# A nanobody against bacterial thioredoxin, edit by edit

The starting design was a nanobody that laid its three CDR loops across a strand and the neighbouring helices of bacterial thioredoxin.

Target: MATIDITEDTFEQTVSAEGIVLVDAWASWCGPCRQFAPTFEKSSENHPDATFAKLDTEANQGLAAALQIQSIPTLMVFRDGILVYREAGALPPAALEDLVGQVKALDMDDVKKQIAEQQHSES

Starting nanobody: QLQLVESGGGLVQAGGSMRLSCAASQNIILPYMGWHRQAPGKQRELVAKIERGETIYADSVKGRFTISRDNTKNTVYLQMNSLKVEDTAVYYCAARPAGELFYYWGQGTQVTVSS

Numbering is sequential along each chain, with no antibody scheme. CDR1 sat against the target's Tyr85 and the stretch from Gln102 to Val111, CDR2 met its Ala95, and CDR3 reached its Glu87. From the framework, Arg69 formed a salt bridge with target Asp98, and Asn71 leaned on target Gln102.

All structures and outcomes here came from computation, not experiment. Each variant was built on the best design so far, called the baseline.

## The loops along the strand and helix

G53I/R96Y changed Gly53, which grazed target Ala94 and Asp98, and Arg96, which formed a salt bridge with target Glu87. Of baseline and variant, the better predicted binder was the baseline. No reliable pose emerged. Losing the charge pair was a plausible cost, though the edits were not separated.

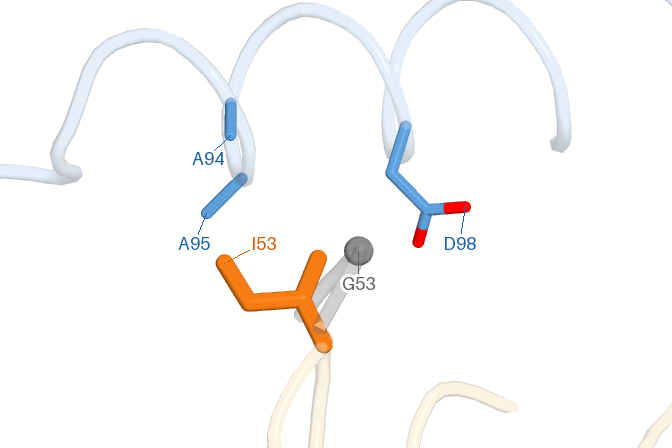
G53I near target Ala94, Ala95 and Asp98, with the old side chain gray, the new one orange and target residues blue. In every panel, a dashed line is a polar contact in that particular model; only those that persist from model to model count as bonds in the text.

I28D/L30I replaced Ile28, which brushed target Gln102 and Leu106, and Leu30, whose backbone hydrogen-bonded to that glutamine. Together, the edits were predicted to disfavor binding strongly. The variant could not be placed with confidence, so the cause stayed open.

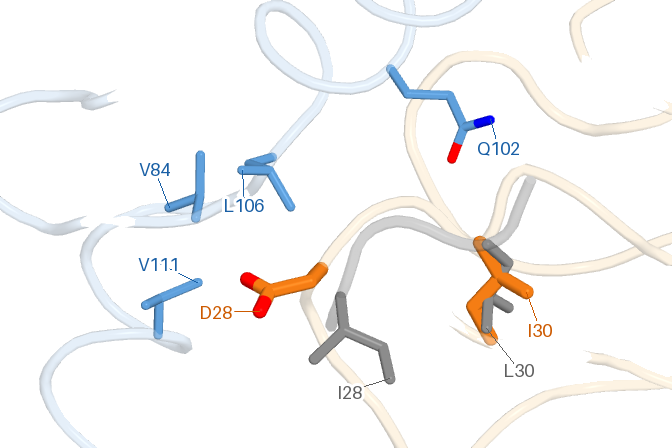
I28D/L30I overlaid on the baseline pose, near target Gln102 and Leu106.

I29L/A98K altered Ile29, nestled among target Tyr85, Gln102, Val103 and Leu106, and Ala98, which rested on target Tyr85 and Glu87. What the pair did to predicted binding was weaken it greatly. There was no dependable pose, but either a rebranched side chain or a long lysine might have fitted poorly.

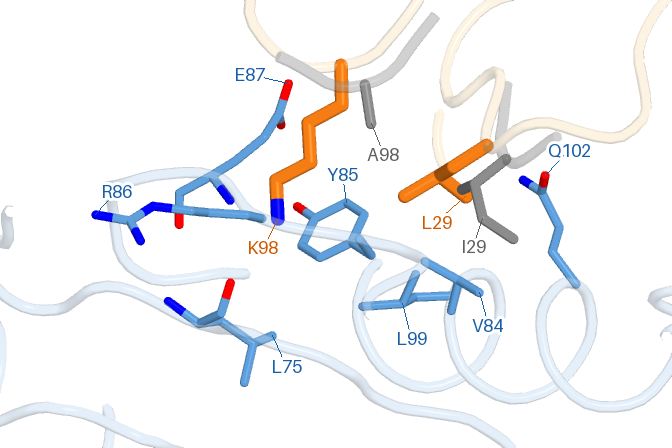
I29L/A98K overlaid on the baseline pose, near target Tyr85, Glu87 and Gln102.

## Along CDR1

N27T replaced an asparagine that lay against target Leu106, Asp107 and Val111 and hydrogen-bonded to the Asp107 backbone. Neither baseline nor variant was the clearly better predicted binder, so Asn27 stayed. The threonine hydrogen-bonded to target Asp110, touched Val111 and bonded through its backbone to Gln114, apparently an even trade.

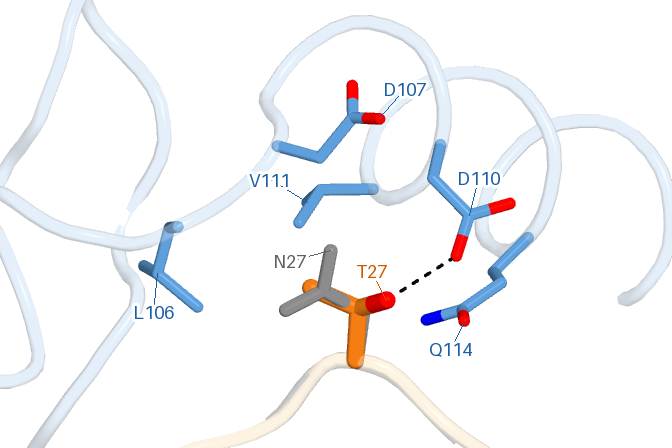
N27T among target Asp107, Asp110, Val111 and Gln114.

I28Y put a ring where isoleucine had only skimmed target Gln102 and Leu106. Taken on its own, it appeared to disfavor modelled binding. No trustworthy pose resulted, and such light original contacts did not explain the loss.

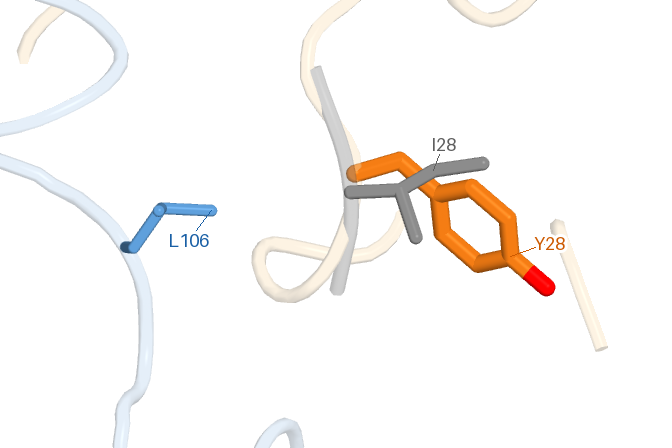
I28Y beside target Leu106.

N27K/R52I changed Asn27, beside target Asp107, and CDR2's Arg52, which touched target Ala95 and shared a backbone hydrogen bond with it. The pair weakened predicted binding. With the placement uncertain, neither edit could be singled out.

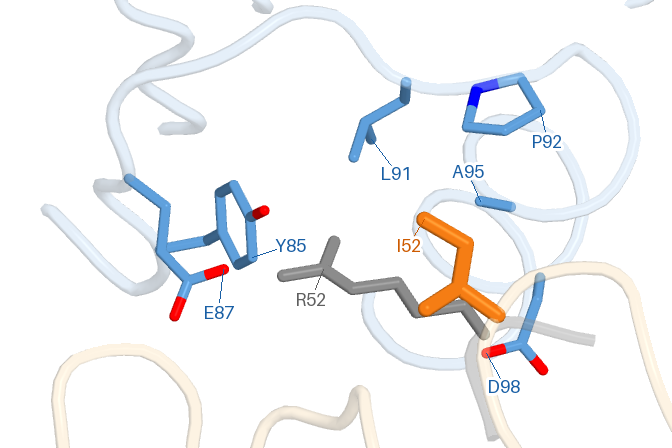
R52I overlaid on the baseline pose, near target Tyr85, Leu91 and Ala95.

P31L replaced a proline in faint contact with target Gln102. The better predicted binder was the baseline, by a wide margin. The variant found no convincing pose. Because proline restricts the backbone, it may have been holding CDR1 in shape.

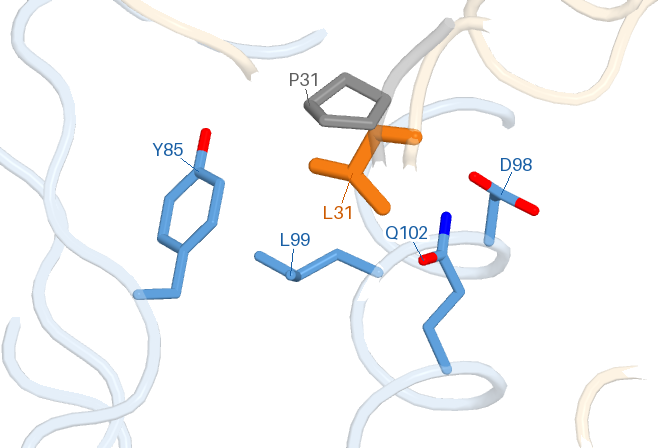
P31L overlaid on the baseline pose, near target Tyr85 and Gln102.

## Around the target's Tyr85 and Ala95

R52D reversed the charge of the residue lying against target Ala95. By itself, it was predicted to disfavor binding. The geometry was unresolved, but an aspartate could have been repelled by the target's nearby Glu87 and Asp98.

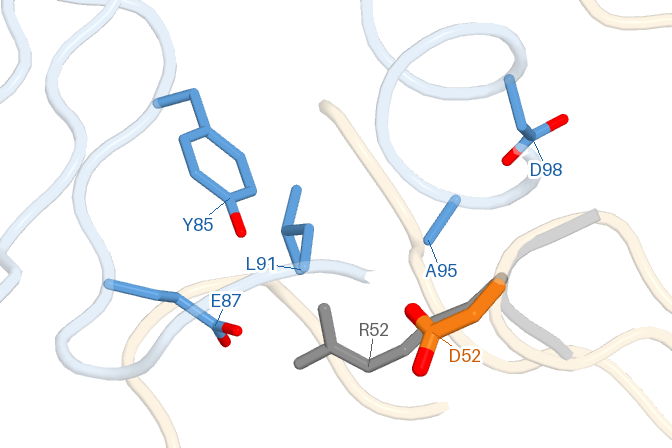
R52D near target Glu87, Ala95 and Asp98.

I29R/R52D combined that reversal with an arginine in place of Ile29, which sat between target Tyr85, Val103 and Leu106. Predicted binding weakened sharply, and no pose was reliable. The drop exceeded that of R52D alone, suggesting that a long, charged side chain suited this largely nonpolar patch poorly.

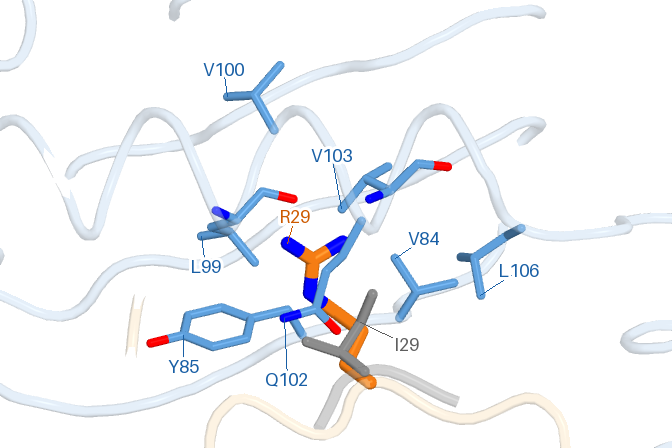
I29R overlaid on the baseline pose, among target Tyr85, Val103 and Leu106.

Q26S/I29V shortened both Gln26, which just reached target Gln114, and Ile29 in that same patch. Of the two designs, the baseline was the better predicted binder. The new contacts were uncertain. Valine might have underfilled the patch, though the serine could also have contributed.

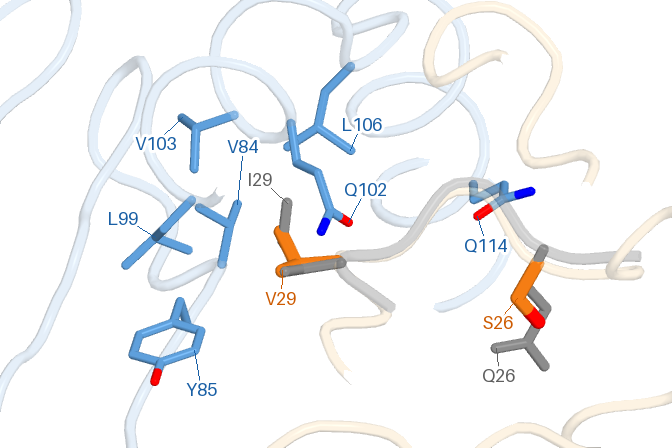
Q26S/I29V with target Tyr85, Val103, Leu106 and Gln114.

L30Y/A98K enlarged Leu30, the backbone partner of target Gln102, and Ala98, which lay on target Tyr85 and Glu87. Jointly, they appeared to disfavor computed binding. No settled pose showed why, and offering a lysine near the acidic Glu87 evidently brought no net gain in this pairing.

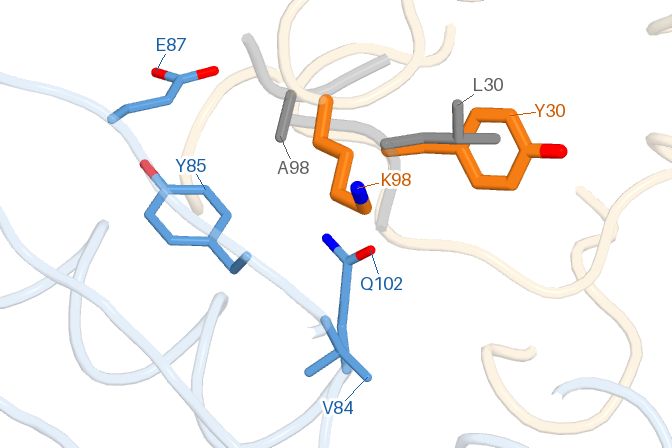
L30Y/A98K near target Tyr85, Glu87 and Gln102.

I28T/A98V made Ile28 more polar at the edge of target Leu106 and added branching to Ala98 against the target strand. The effect on predicted binding was to weaken it. Crowding at the strand was one possibility, but the pose was doubtful and neither edit was tested alone.

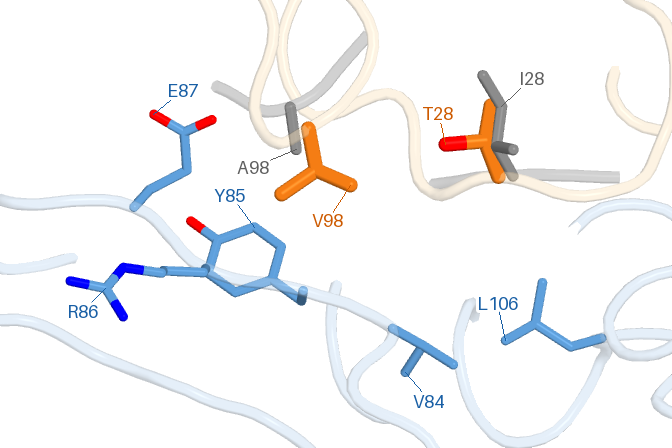
I28T/A98V near target Tyr85, Glu87 and Leu106.

G53K added a long side chain where glycine had lightly met target Ala94 and Asp98. The baseline was predicted to bind better, and the variant had no clear placement. As with the earlier isoleucine here, the loop may have needed glycine's small size or backbone freedom.

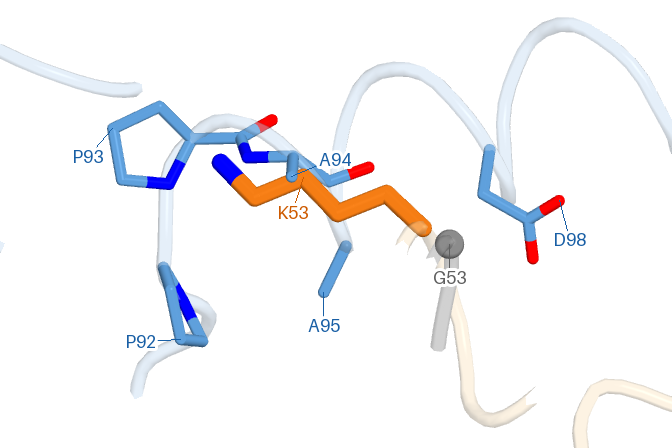
G53K overlaid on the baseline pose, near target Ala94 and Asp98.

## CDR1 beside the target's Asp107

N27G removed the side chain that hydrogen-bonded to the backbone of target Asp107. Taken on its own, it appeared neutral for predicted binding and was not kept. Glycine made only glancing contacts, but the nanobody's Gln26 settled against target Asp110 and its Ile28 against target Gln114, which probably compensated.

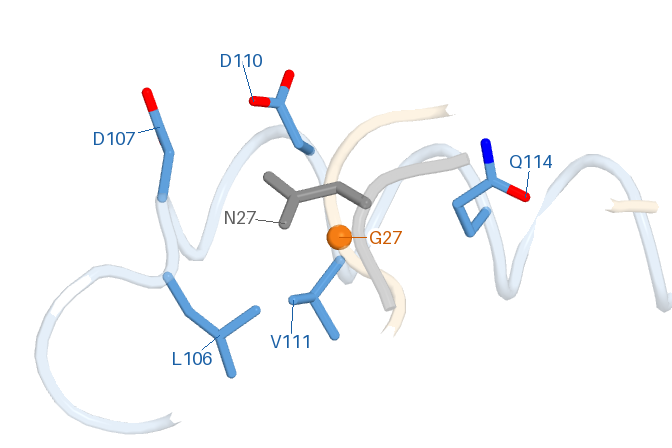
N27G near target Asp107, Asp110 and Gln114.

N27Y swapped the same asparagine, next to target Leu106, Asp107 and Val111, for an aromatic residue. This weakened predicted binding and left no credible pose. Since threonine and glycine were tolerated while the tyrosine and lysine variants fell behind, size seemed the likely limit.

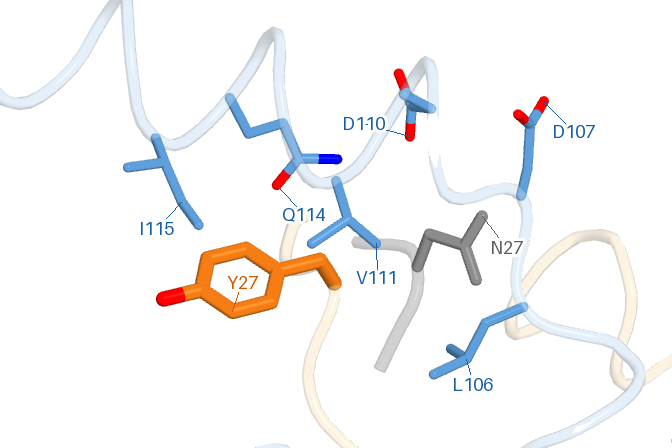
N27Y near target Leu106, Asp107 and Val111.

## CDR2 and the surrounding loops

R52S/A98H trimmed Arg52 beside target Ala95 and enlarged Ala98 over target Tyr85 and Glu87. The better predicted binder was the baseline. The contacts could not be read confidently. Every variant enlarging Ala98 had lost ground, though each carried a second edit.

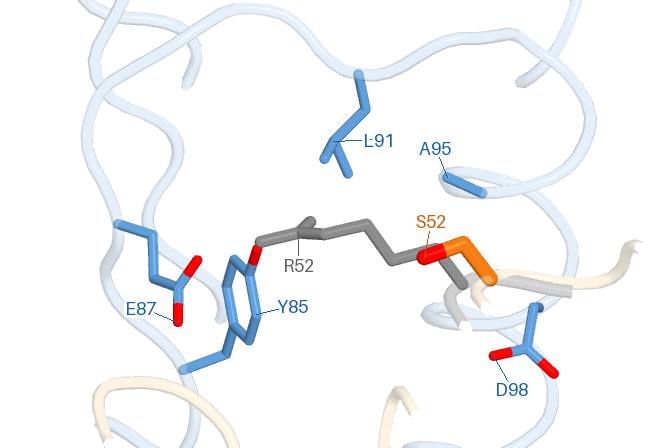
R52S near target Tyr85, Glu87 and Ala95.

R52Y exchanged that arginine, whose steady contact was with target Ala95, for tyrosine. Taken on its own, it was predicted to favor binding greatly, and it became the baseline. Tyr52 hydrogen-bonded to target Tyr85 and Glu87 while lying against Leu91 and Ala95. The nanobody's Gly53 gained a backbone hydrogen bond to target Asp98, which lost its salt bridge with framework Arg69. Tyrosine probably suited this mixed surface because its rigid ring covered nonpolar side chains while delivering a hydroxyl to polar partners on the strand.

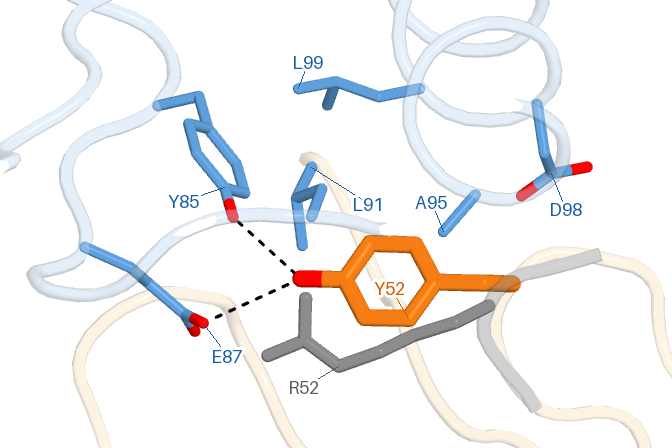
R52Y among target Tyr85, Glu87, Leu91 and Ala95.

Q26R/L101E, built on the Tyr52 design, changed Gln26, which brushed target Gln114 and Gln118, and CDR3's Leu101, which had no lasting target contact. What the pair did to predicted binding was strengthen it, and both edits were carried forward. Neither new residue touched the target consistently. The nanobody also lost a backbone hydrogen bond from Asn27 to target Gln114 and the contact of Ala98 with target Glu87, so the contacts did not explain the gain.

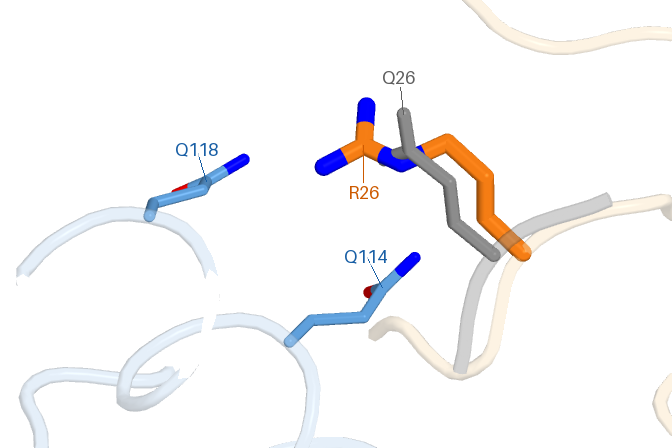
Q26R with target Gln114 and Gln118.

L30N/Y52Q put amides in place of Leu30, backbone-bonded to target Gln102, and Tyr52, which spanned target Tyr85, Glu87, Leu91 and Ala95. The baseline was by far the better predicted binder. Asn30 kept the backbone bond, but Gln52 touched only target Ala95. The Arg69 salt bridge returned and Asn27 leaned on target Leu106, without making up the difference. The lost tyrosine contacts were the likeliest cause, although L30N could have shared the blame.

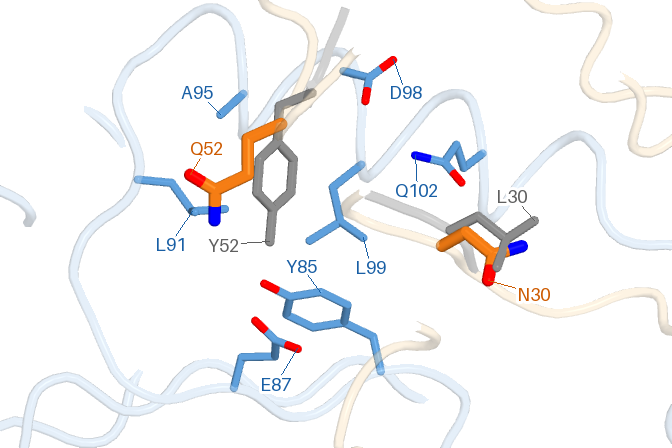
L30N/Y52Q near target Tyr85, Glu87, Ala95 and Gln102.

## The whole interface

The best design carried Q26R/R52Y/L101E and was predicted to bind far better than the start, with a confidently modelled interface.

Final nanobody: QLQLVESGGGLVQAGGSMRLSCAASRNIILPYMGWHRQAPGKQRELVAKIEYGETIYADSVKGRFTISRDNTKNTVYLQMNSLKVEDTAVYYCAARPAGEEFYYWGQGTQVTVSS

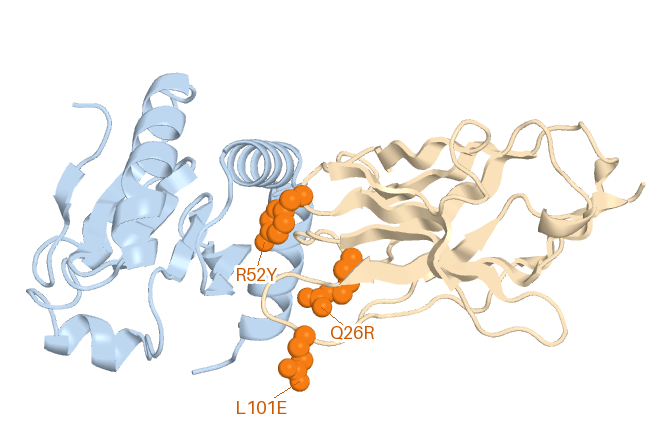
The final complex, with the target pale blue, the nanobody pale orange and the Q26R/R52Y/L101E side chains as orange spheres.

The predictions favored a binder with two anchors around the target's Tyr85: a tyrosine at position 52, combining ring packing with hydrogen bonds, and an isoleucine at 29, filling the patch by target Val103 and Leu106. In support, Arg96 and the Gly99 backbone held target Glu87, while the backbones of Leu30 and Gly53 bonded to target Gln102 and Asp98, respectively.

Elsewhere on the nanobody, they favored keeping Pro31, Gly53 and Ile28, a compact residue at 27 and, less certainly, alanine at 98. Arg26 and Glu101 helped as a pair, for no evident reason. The predictions argued against an acid at 52, bulk at 27, 28 or 53 and, on the evidence of paired edits, a charged or reshaped side chain at 29.